How can a small protein hold on to a helical surface where greasy side chains lie among charged ones? That is the problem posed by this site on ribonucleoside-diphosphate reductase 1 subunit beta, approached here with a 73-residue minibinder. Every structure and binding outcome below comes from computed models of the complex, not from measurement.

Target: MPEHEKHIFISNLKYQTLLDSIQGRSPNVALLPLISIPELETWVETWAFSETIHSRSYTHIIRNIVNDPAVVFDDIVTNEQIQKRAEGISAYYDELIEMTSYWHLLGVGRHTVNGKTITVNLRELKKKLYLCLMSVNALEAIRFYVSFACSFAFAERELMEGNAKIIRLIARDEALHLTGTQHMLNLLRSGVDDPEMADIAEECKQECYDLFVQAAQQEKEWADYLFRDGSMIGLNKDILCQYVEYITNIRMQAVGLDLPFQTRSNPIPWINTWLVSDNVQVAPQEVEVSSYLVGQIDSEVDTDDLSNFQL

Starting binder, the first incumbent: SRRRLIRFLELLLFFLESGILDLEEAIRRLTKRLKDDFSPEEAEYLIKIFRSAGSSDDLIELLAEFIKFLASR

Here is the predicted structure of the unmutated complex.
Amino acid sequence: MPEHEKHIFISNLKYQTLLDSIQGRSPNVALLPLISIPELETWVETWAFSETIHSRSYTHIIRNIVNDPAVVFDDIVTNEQIQKRAEGISAYYDELIEMTSYWHLLGVGRHTVNGKTITVNLRELKKKLYLCLMSVNALEAIRFYVSFACSFAFAERELMEGNAKIIRLIARDEALHLTGTQHMLNLLRSGVDDPEMADIAEECKQECYDLFVQAAQQEKEWADYLFRDGSMIGLNKDILCQYVEYITNIRMQAVGLDLPFQTRSNPIPWINTWLVSDNVQVAPQEVEVSSYLVGQIDSEVDTDDLSNFQL
Amino acid sequence: SRRRLIRFLELLLFFLESGILDLEEAIRRLTKRLKDDFSPEEAEYLIKIFRSAGSSDDLIELLAEFIKFLASR
Repeated sequence: MPEHEKHIFISNLKYQTLLDSIQGRSPNVALLPLISIPELETWVETWAFSETIHSRSYTHIIRNIVNDPAVVFDDIVTNEQIQKRAEGISAYYDELIEMTSYWHLLGVGRHTVNGKTITVNLRELKKKLYLCLMSVNALEAIRFYVSFACSFAFAERELMEGNAKIIRLIARDEALHLTGTQHMLNLLRSGVDDPEMADIAEECKQECYDLFVQAAQQEKEWADYLFRDGSMIGLNKDILCQYVEYITNIRMQAVGLDLPFQTRSNPIPWINTWLVSDNVQVAPQEVEVSSYLVGQIDSEVDTDDLSNFQL
Repeated sequence: SRRRLIRFLELLLFFLESGILDLEEAIRRLTKRLKDDFSPEEAEYLIKIFRSAGSSDDLIELLAEFIKFLASR
């Protein structure tokens, strides 16, 4: 494998690892305190658990591919291109957690904390929740799928096939999280459970639009970094940027936003073969990975409502 | 920044839980980062606490508490 293709593969893996390390705890910390419906609480807990399993999958790949896996930690920490991509998501989680903490400790109203005036407002809290969910949706809907395209491009050439089998299982789980997040956002925007949320969603529409466009722009800049030393066979900067535009339009339409790009066709239709989970076979070597990912075994064995551990 | 410190700690926890970093490797990296981000007095105090960990599981618990503290301030 040429050095520039090794750069693409490893940089993509480091990016996936950092993003997943943030998502493993944040949904429980940020969202559970605000959820009053048991079904949504279970969904958030299942989501956070799935992200923890993905983390183990990525570290398993690192152990098998890299001679000194500990160096991968050092490389992620010092890579500004990787770090800046995660930064925006943390901010939305932090703002939500902070307001929720003030609400629980102080209650609704105007308060003075350490000489600073803090106003706790439930409408503002709902707005921060909506923006946080939109930020997470942009992460999972765009950033992870751009990274999956890079991973599967190697498998299209019959390279790194063990990695691709693991990434297919992760992508299946990410598709479930994405669908759940989109459903939650659309339910909130509809105002059926809370009419005030419909007004908040309209108020936030431009900021949500800008969130997705900024994520897409950052992924295009990431493509510059990945391909700085050359393209790989079957994927280059221009093709990946077209995919960014294509997927961004689809994801924004799914959550009721206007479309920012003219791109309408998938420039890499071969990716759909990898993203379709219906035909994934479980080989003996995949059983070792799947055994600590127990919740991802399909429901053919048991029809119990709790038998779907992929939740 | 504090956000970057939290991300560092989350990633350190991630690599420690997976077993890619052992206790000594994690403490060494944590010590360097704390000296970069805190005053000498604060860093020394924190380093003493984290070095009291007798196992990777002990350090995991301490890191999780520290992340929660930083996120909740």

Is any binding penalty predicted from L11M? Leu11, in the binder's first helix, rests against target Leu18, Phe73 and Ile76.

Result: Yes, a penalty. Methionine keeps those partners and reaches target Val77, but branched, less flexible leucine may fit this hydrophobic patch better.

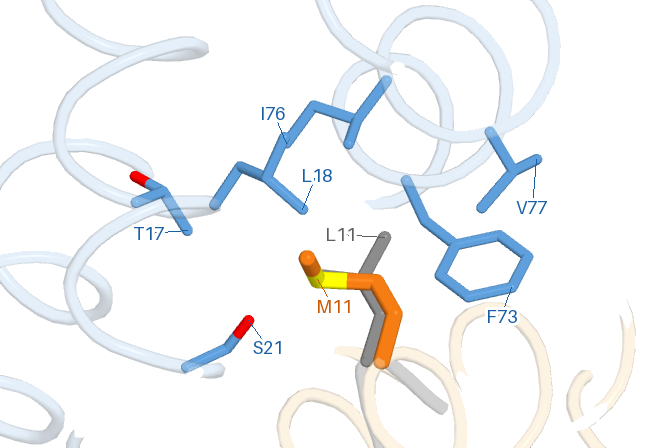
L11M near target Leu18, Phe73, Ile76 and Val77, with the old side chain gray, the new one orange and target residues blue. The close-ups each come from a single predicted structure, whose polar contacts are dashed; only those that persist from model to model count as bonds in the text.

Does the F14Y, R29M variant show enhanced predicted affinity over the incumbent? Binder Phe14 touches target Thr17, Ser21, Ser55 and Thr59; binder Arg29 meets target Phe73 and forms a salt bridge with Asp74.

Result: No, greatly diminished, with no reliable docking. Methionine cannot keep the salt bridge, though either mutation could be responsible.

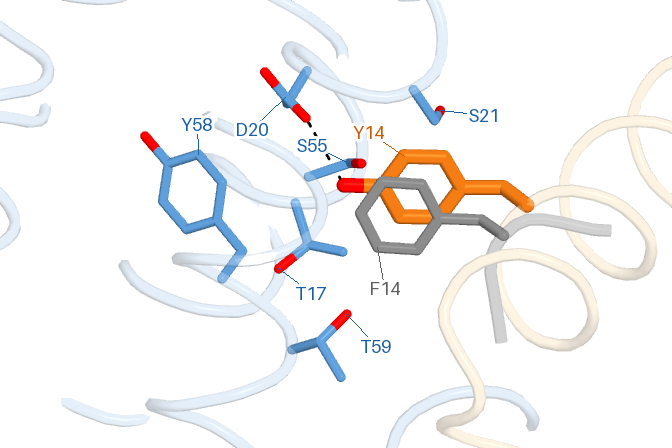
F14Y among target Thr17, Asp20, Ser21, Ser55 and Thr59.

What happens to modelled affinity when S18R and R29P are introduced? Binder Ser18 touches target Thr59 and makes a backbone hydrogen bond to Arg63; binder Arg29 pairs with target Asp74.

Result: It falls steeply, and the binder's placement becomes uncertain. Arginine may crowd a small site, while proline removes a charge and probably distorts the second helix.

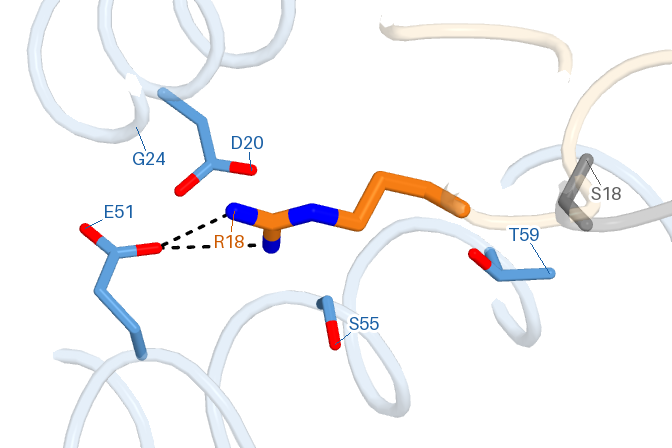
S18R near target Asp20, Glu51, Ser55 and Thr59.

Might the R3L, F15W variant be expected to bind more poorly? Binder Arg3 touches target Ala91 and pairs with Asp94; binder Phe15 nestles among target Thr17, Val72, Phe73 and Ile76.

Result: Yes, far more poorly, without a trustworthy binding mode. A lost salt bridge, an oversized ring or both could explain it.

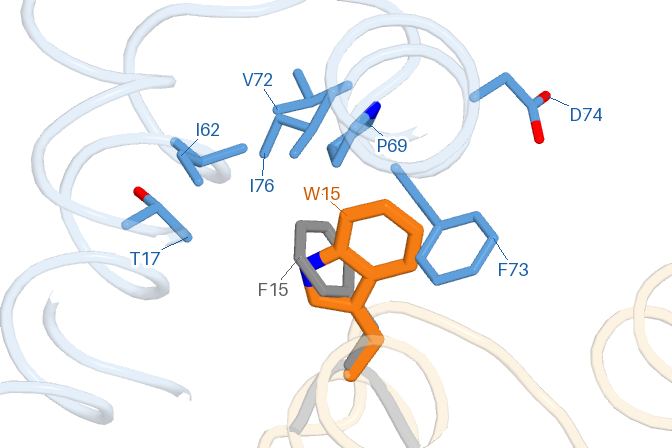
F15W, laid onto the earlier design's pose, near target Thr17, Val72, Phe73 and Ile76.

Would the A71R, S72T variant be predicted to lose grip? In the binder's fourth helix, Ala71 only grazes target Ile97, and Ser72 has no lasting partner.

Result: No, its grip should tighten, and it becomes the incumbent. Arg71 lies against target Ile97 and forms a salt bridge with Asp94, while Thr72 meets target Ser101. Together they appear to add an anchor away from the first helix.

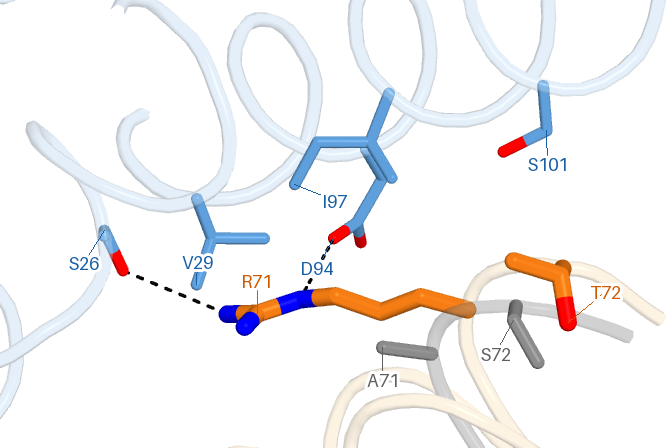
A71R and S72T near target Ser26, Val29, Asp94, Ile97 and Ser101.

How do R3K and F15Y rate as a modification to predicted binding? Binder Arg3 pairs with target Asp94, and binder Phe15 sits by target Val72, Phe73 and Ile76.

Result: Very harmful, most likely; no convincing complex emerges. Lysine keeps the charge but has less reach, and tyrosine brings a hydroxyl into greasy surroundings. Either might matter.

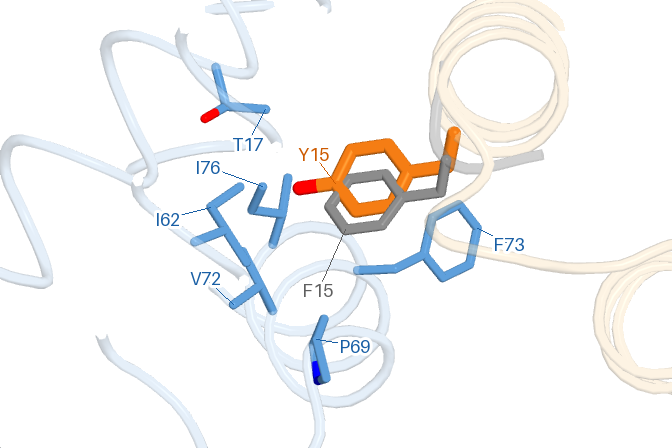
F15Y near target Thr17, Val72, Phe73 and Ile76.

Is any binding penalty expected from R7I? In the incumbent, binder Arg7 hydrogen-bonds to target Gln83 and forms a salt bridge with Glu87.

Result: None; a bonus is predicted, and Ile7 is kept. It nestles against target Ala86, Glu87 and Ser90, and binder Arg3 now touches Glu87 too. Compact nonpolar contact seems worth more here than polar bonds that compete with water.

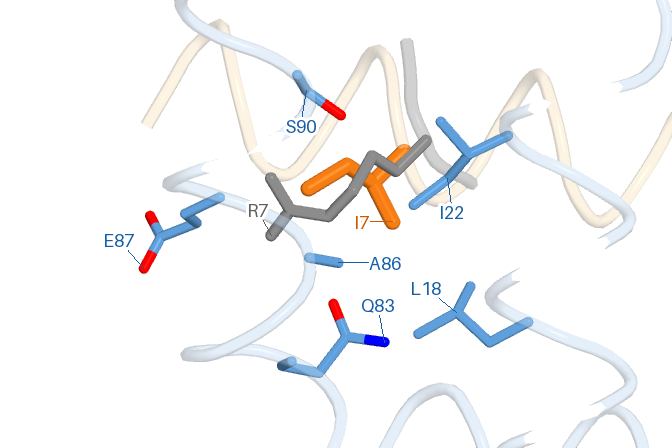
R7I near target Gln83, Ala86, Glu87 and Ser90.

Does the L11W variant show enhanced computed affinity? Binder Leu11 still sits between target Leu18, Phe73 and Ile76.

Result: No, sharply diminished, with no dependable placement. Tryptophan is probably too bulky; with methionine also losing, the space seems to demand leucine's shape as well as its greasiness.

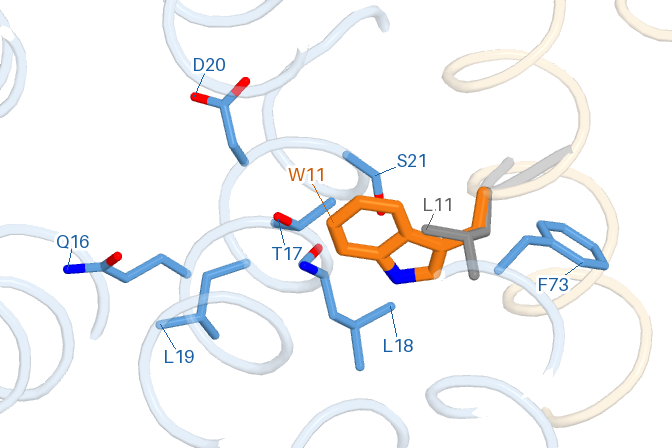
L11W, laid onto the earlier design's pose, near target Thr17, Leu18, Ser21 and Phe73.

What happens to predicted affinity with F8Y and E10L? Binder Phe8 lies against target Phe73 and Val77; binder Glu10 only brushes target Ser21, Arg25 and Ser26.

Result: It rises, and both mutations carry forward. Tyr8 keeps the same partners, while Leu10 settles against target Ile22 and Arg25. Binder Ile7 also reaches target Leu18, and binder Arg71 hydrogen-bonds to the backbone of target Arg25. Broader nonpolar coverage is a plausible reason, though neither mutation is tested alone.

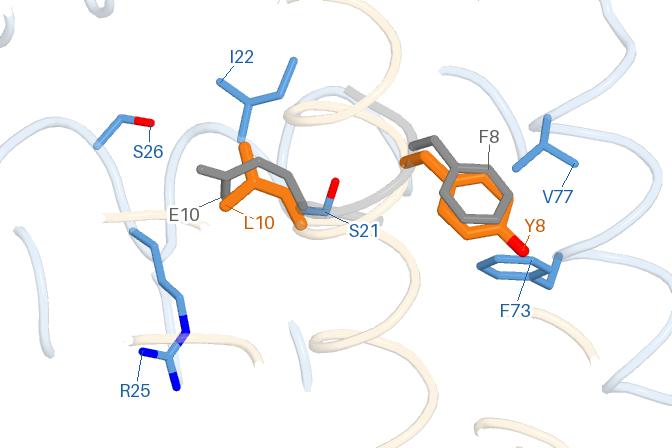
F8Y and E10L near target Ile22, Arg25, Phe73 and Val77.

Might the F14Y, F15Y variant be expected to bind more poorly? Binder Phe14 touches target Thr17, Asp20, Ser21, Ser55 and Thr59; binder Phe15 touches target Thr17, Val72, Phe73 and Ile76.

Result: Yes, poorer binding is expected. Tyr14 adds a hydrogen bond to target Asp20, but Tyr15 loses target Thr17 and Ile76, perhaps displaced by its hydroxyl. This variant still docks, hinting that the tyrosines alone do not explain the earlier collapses, although the incumbent has since changed.

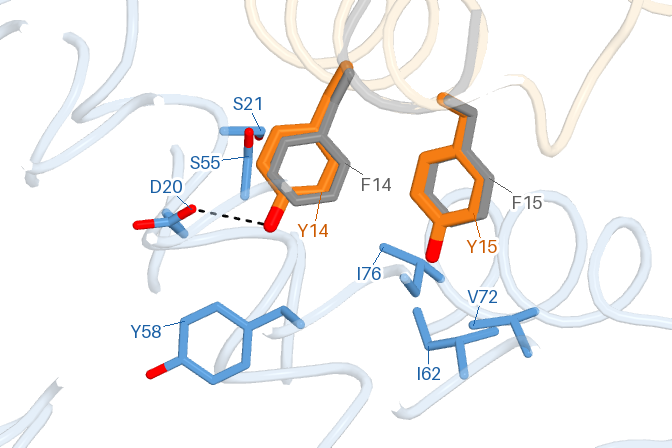
F14Y and F15Y near target Asp20, Ser55, Val72 and Ile76.

Would the S1T, L21K variant lose grip in the model? Binder Ser1 hardly reaches target Glu87, while Leu21, in a binder loop, covers target Ala70 and Phe73.

Result: Yes, its predicted grip loosens drastically, and docking becomes unreliable. A charge against that hydrophobic surface is the likelier, though unproven, cause.

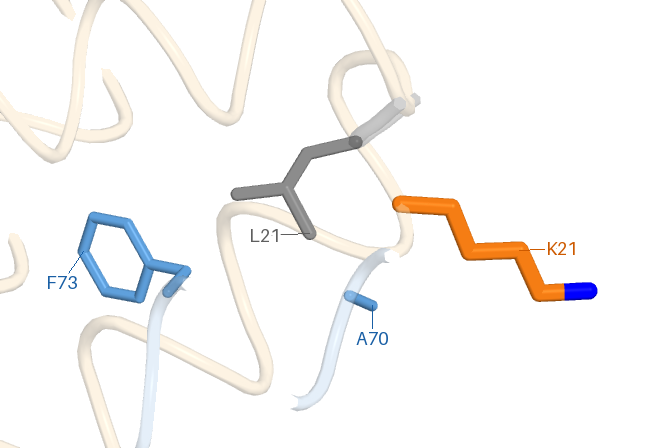
L21K, laid onto the earlier design's pose, beside target Ala70 and Phe73.

How do Y8W and S18T rate for modelled binding? Binder Tyr8 touches target Phe73 and Val77; binder Ser18 touches target Thr59 and bonds through the backbone to Arg63.

Result: Harmful, most likely. Both keep their partners, and Thr18 adds target Ser55 and Arg56, but binder Leu10 loses target Arg25, as does Arg71's hydrogen bond. The extra bulk may shift the binder.

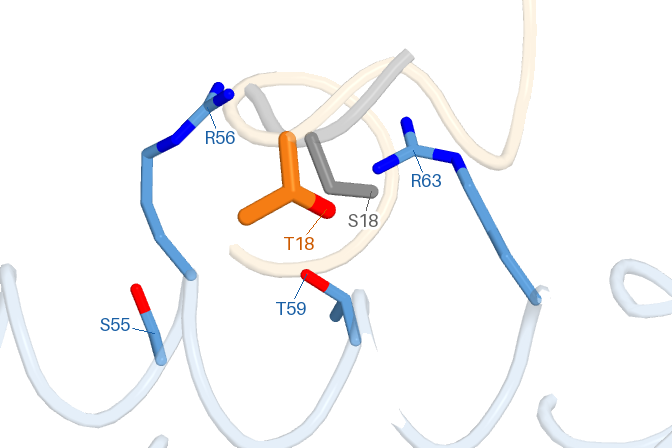
S18T near target Ser55, Arg56, Thr59 and Arg63.

Is any binding penalty predicted from I6K and F14H? Binder Ile6 skims target Asp94, and binder Phe14 spans the largely polar patch around target Ser21.

Result: None, and no bonus either, so the incumbent stays. Lys6 forms a salt bridge with target Asp94. His14 hydrogen-bonds to the backbone of target Ser55 but loses Thr17 and Asp20. Gains and losses may cancel.

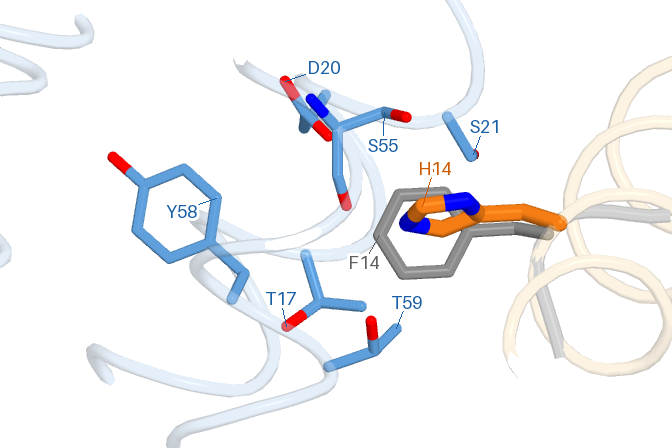
F14H among target Thr17, Asp20, Ser21, Ser55 and Thr59.

Does the R3V, L12G variant show enhanced predicted affinity? Binder Arg3 lies along target Glu87, Ser90 and Ala91 and pairs with Asp94; binder Leu12 touches target Phe73.

Result: No, greatly diminished, with no credible complex. Valine forfeits the salt bridge, and glycine removes a hydrophobic side chain while probably loosening the helix.

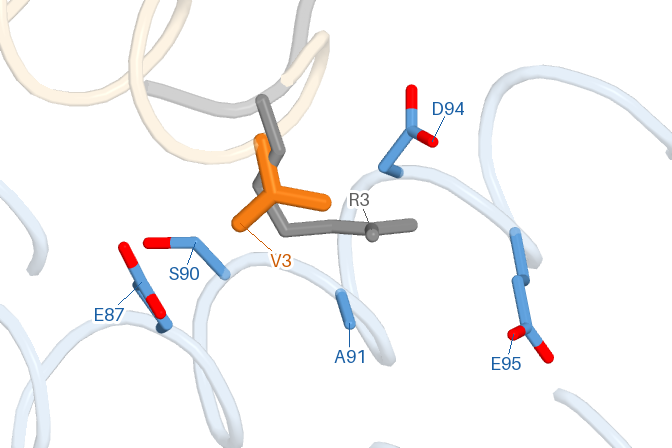
R3V near target Glu87, Ser90, Ala91 and Asp94.

The best design carries R7I, F8Y, E10L, A71R and S72T, and is predicted to bind far better than the start, with a confidently modelled interface.

Final binder: SRRRLIIYLLLLLFFLESGILDLEEAIRRLTKRLKDDFSPEEAEYLIKIFRSAGSSDDLIELLAEFIKFLRTR

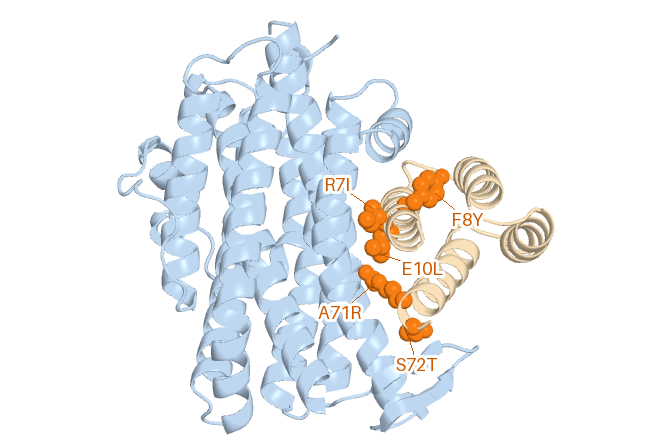
The final complex, target pale blue and binder pale orange, with side chains that differ from the start as orange spheres.

The predictions favor a closely fitted hydrophobic core around target Phe73, supplied by binder Tyr8, Leu11, Leu12, Phe15 and Leu21. Binder Ile7 and Leu10 extend it toward target Leu18 and Ile22. Binder position 14 suits phenylalanine and may accept histidine, while position 18 seems to prefer small serine.

Around this core, the models favor complementary charges: binder Arg3 and Arg71 at target Asp94, Arg4 at target Glu80 and Glu87, Arg29 at target Asp74, and Glu17 at target Arg25. Binder Thr72 adds contact with target Ser101.

The predictions most clearly discourage methionine or tryptophan at binder position 11. Less certainly, because these mutations come in pairs, they advise against replacing binder Arg3 or Arg29, enlarging Phe15 or Ser18, putting tryptophan at 8 or glycine at 12, and placing a charge at 21.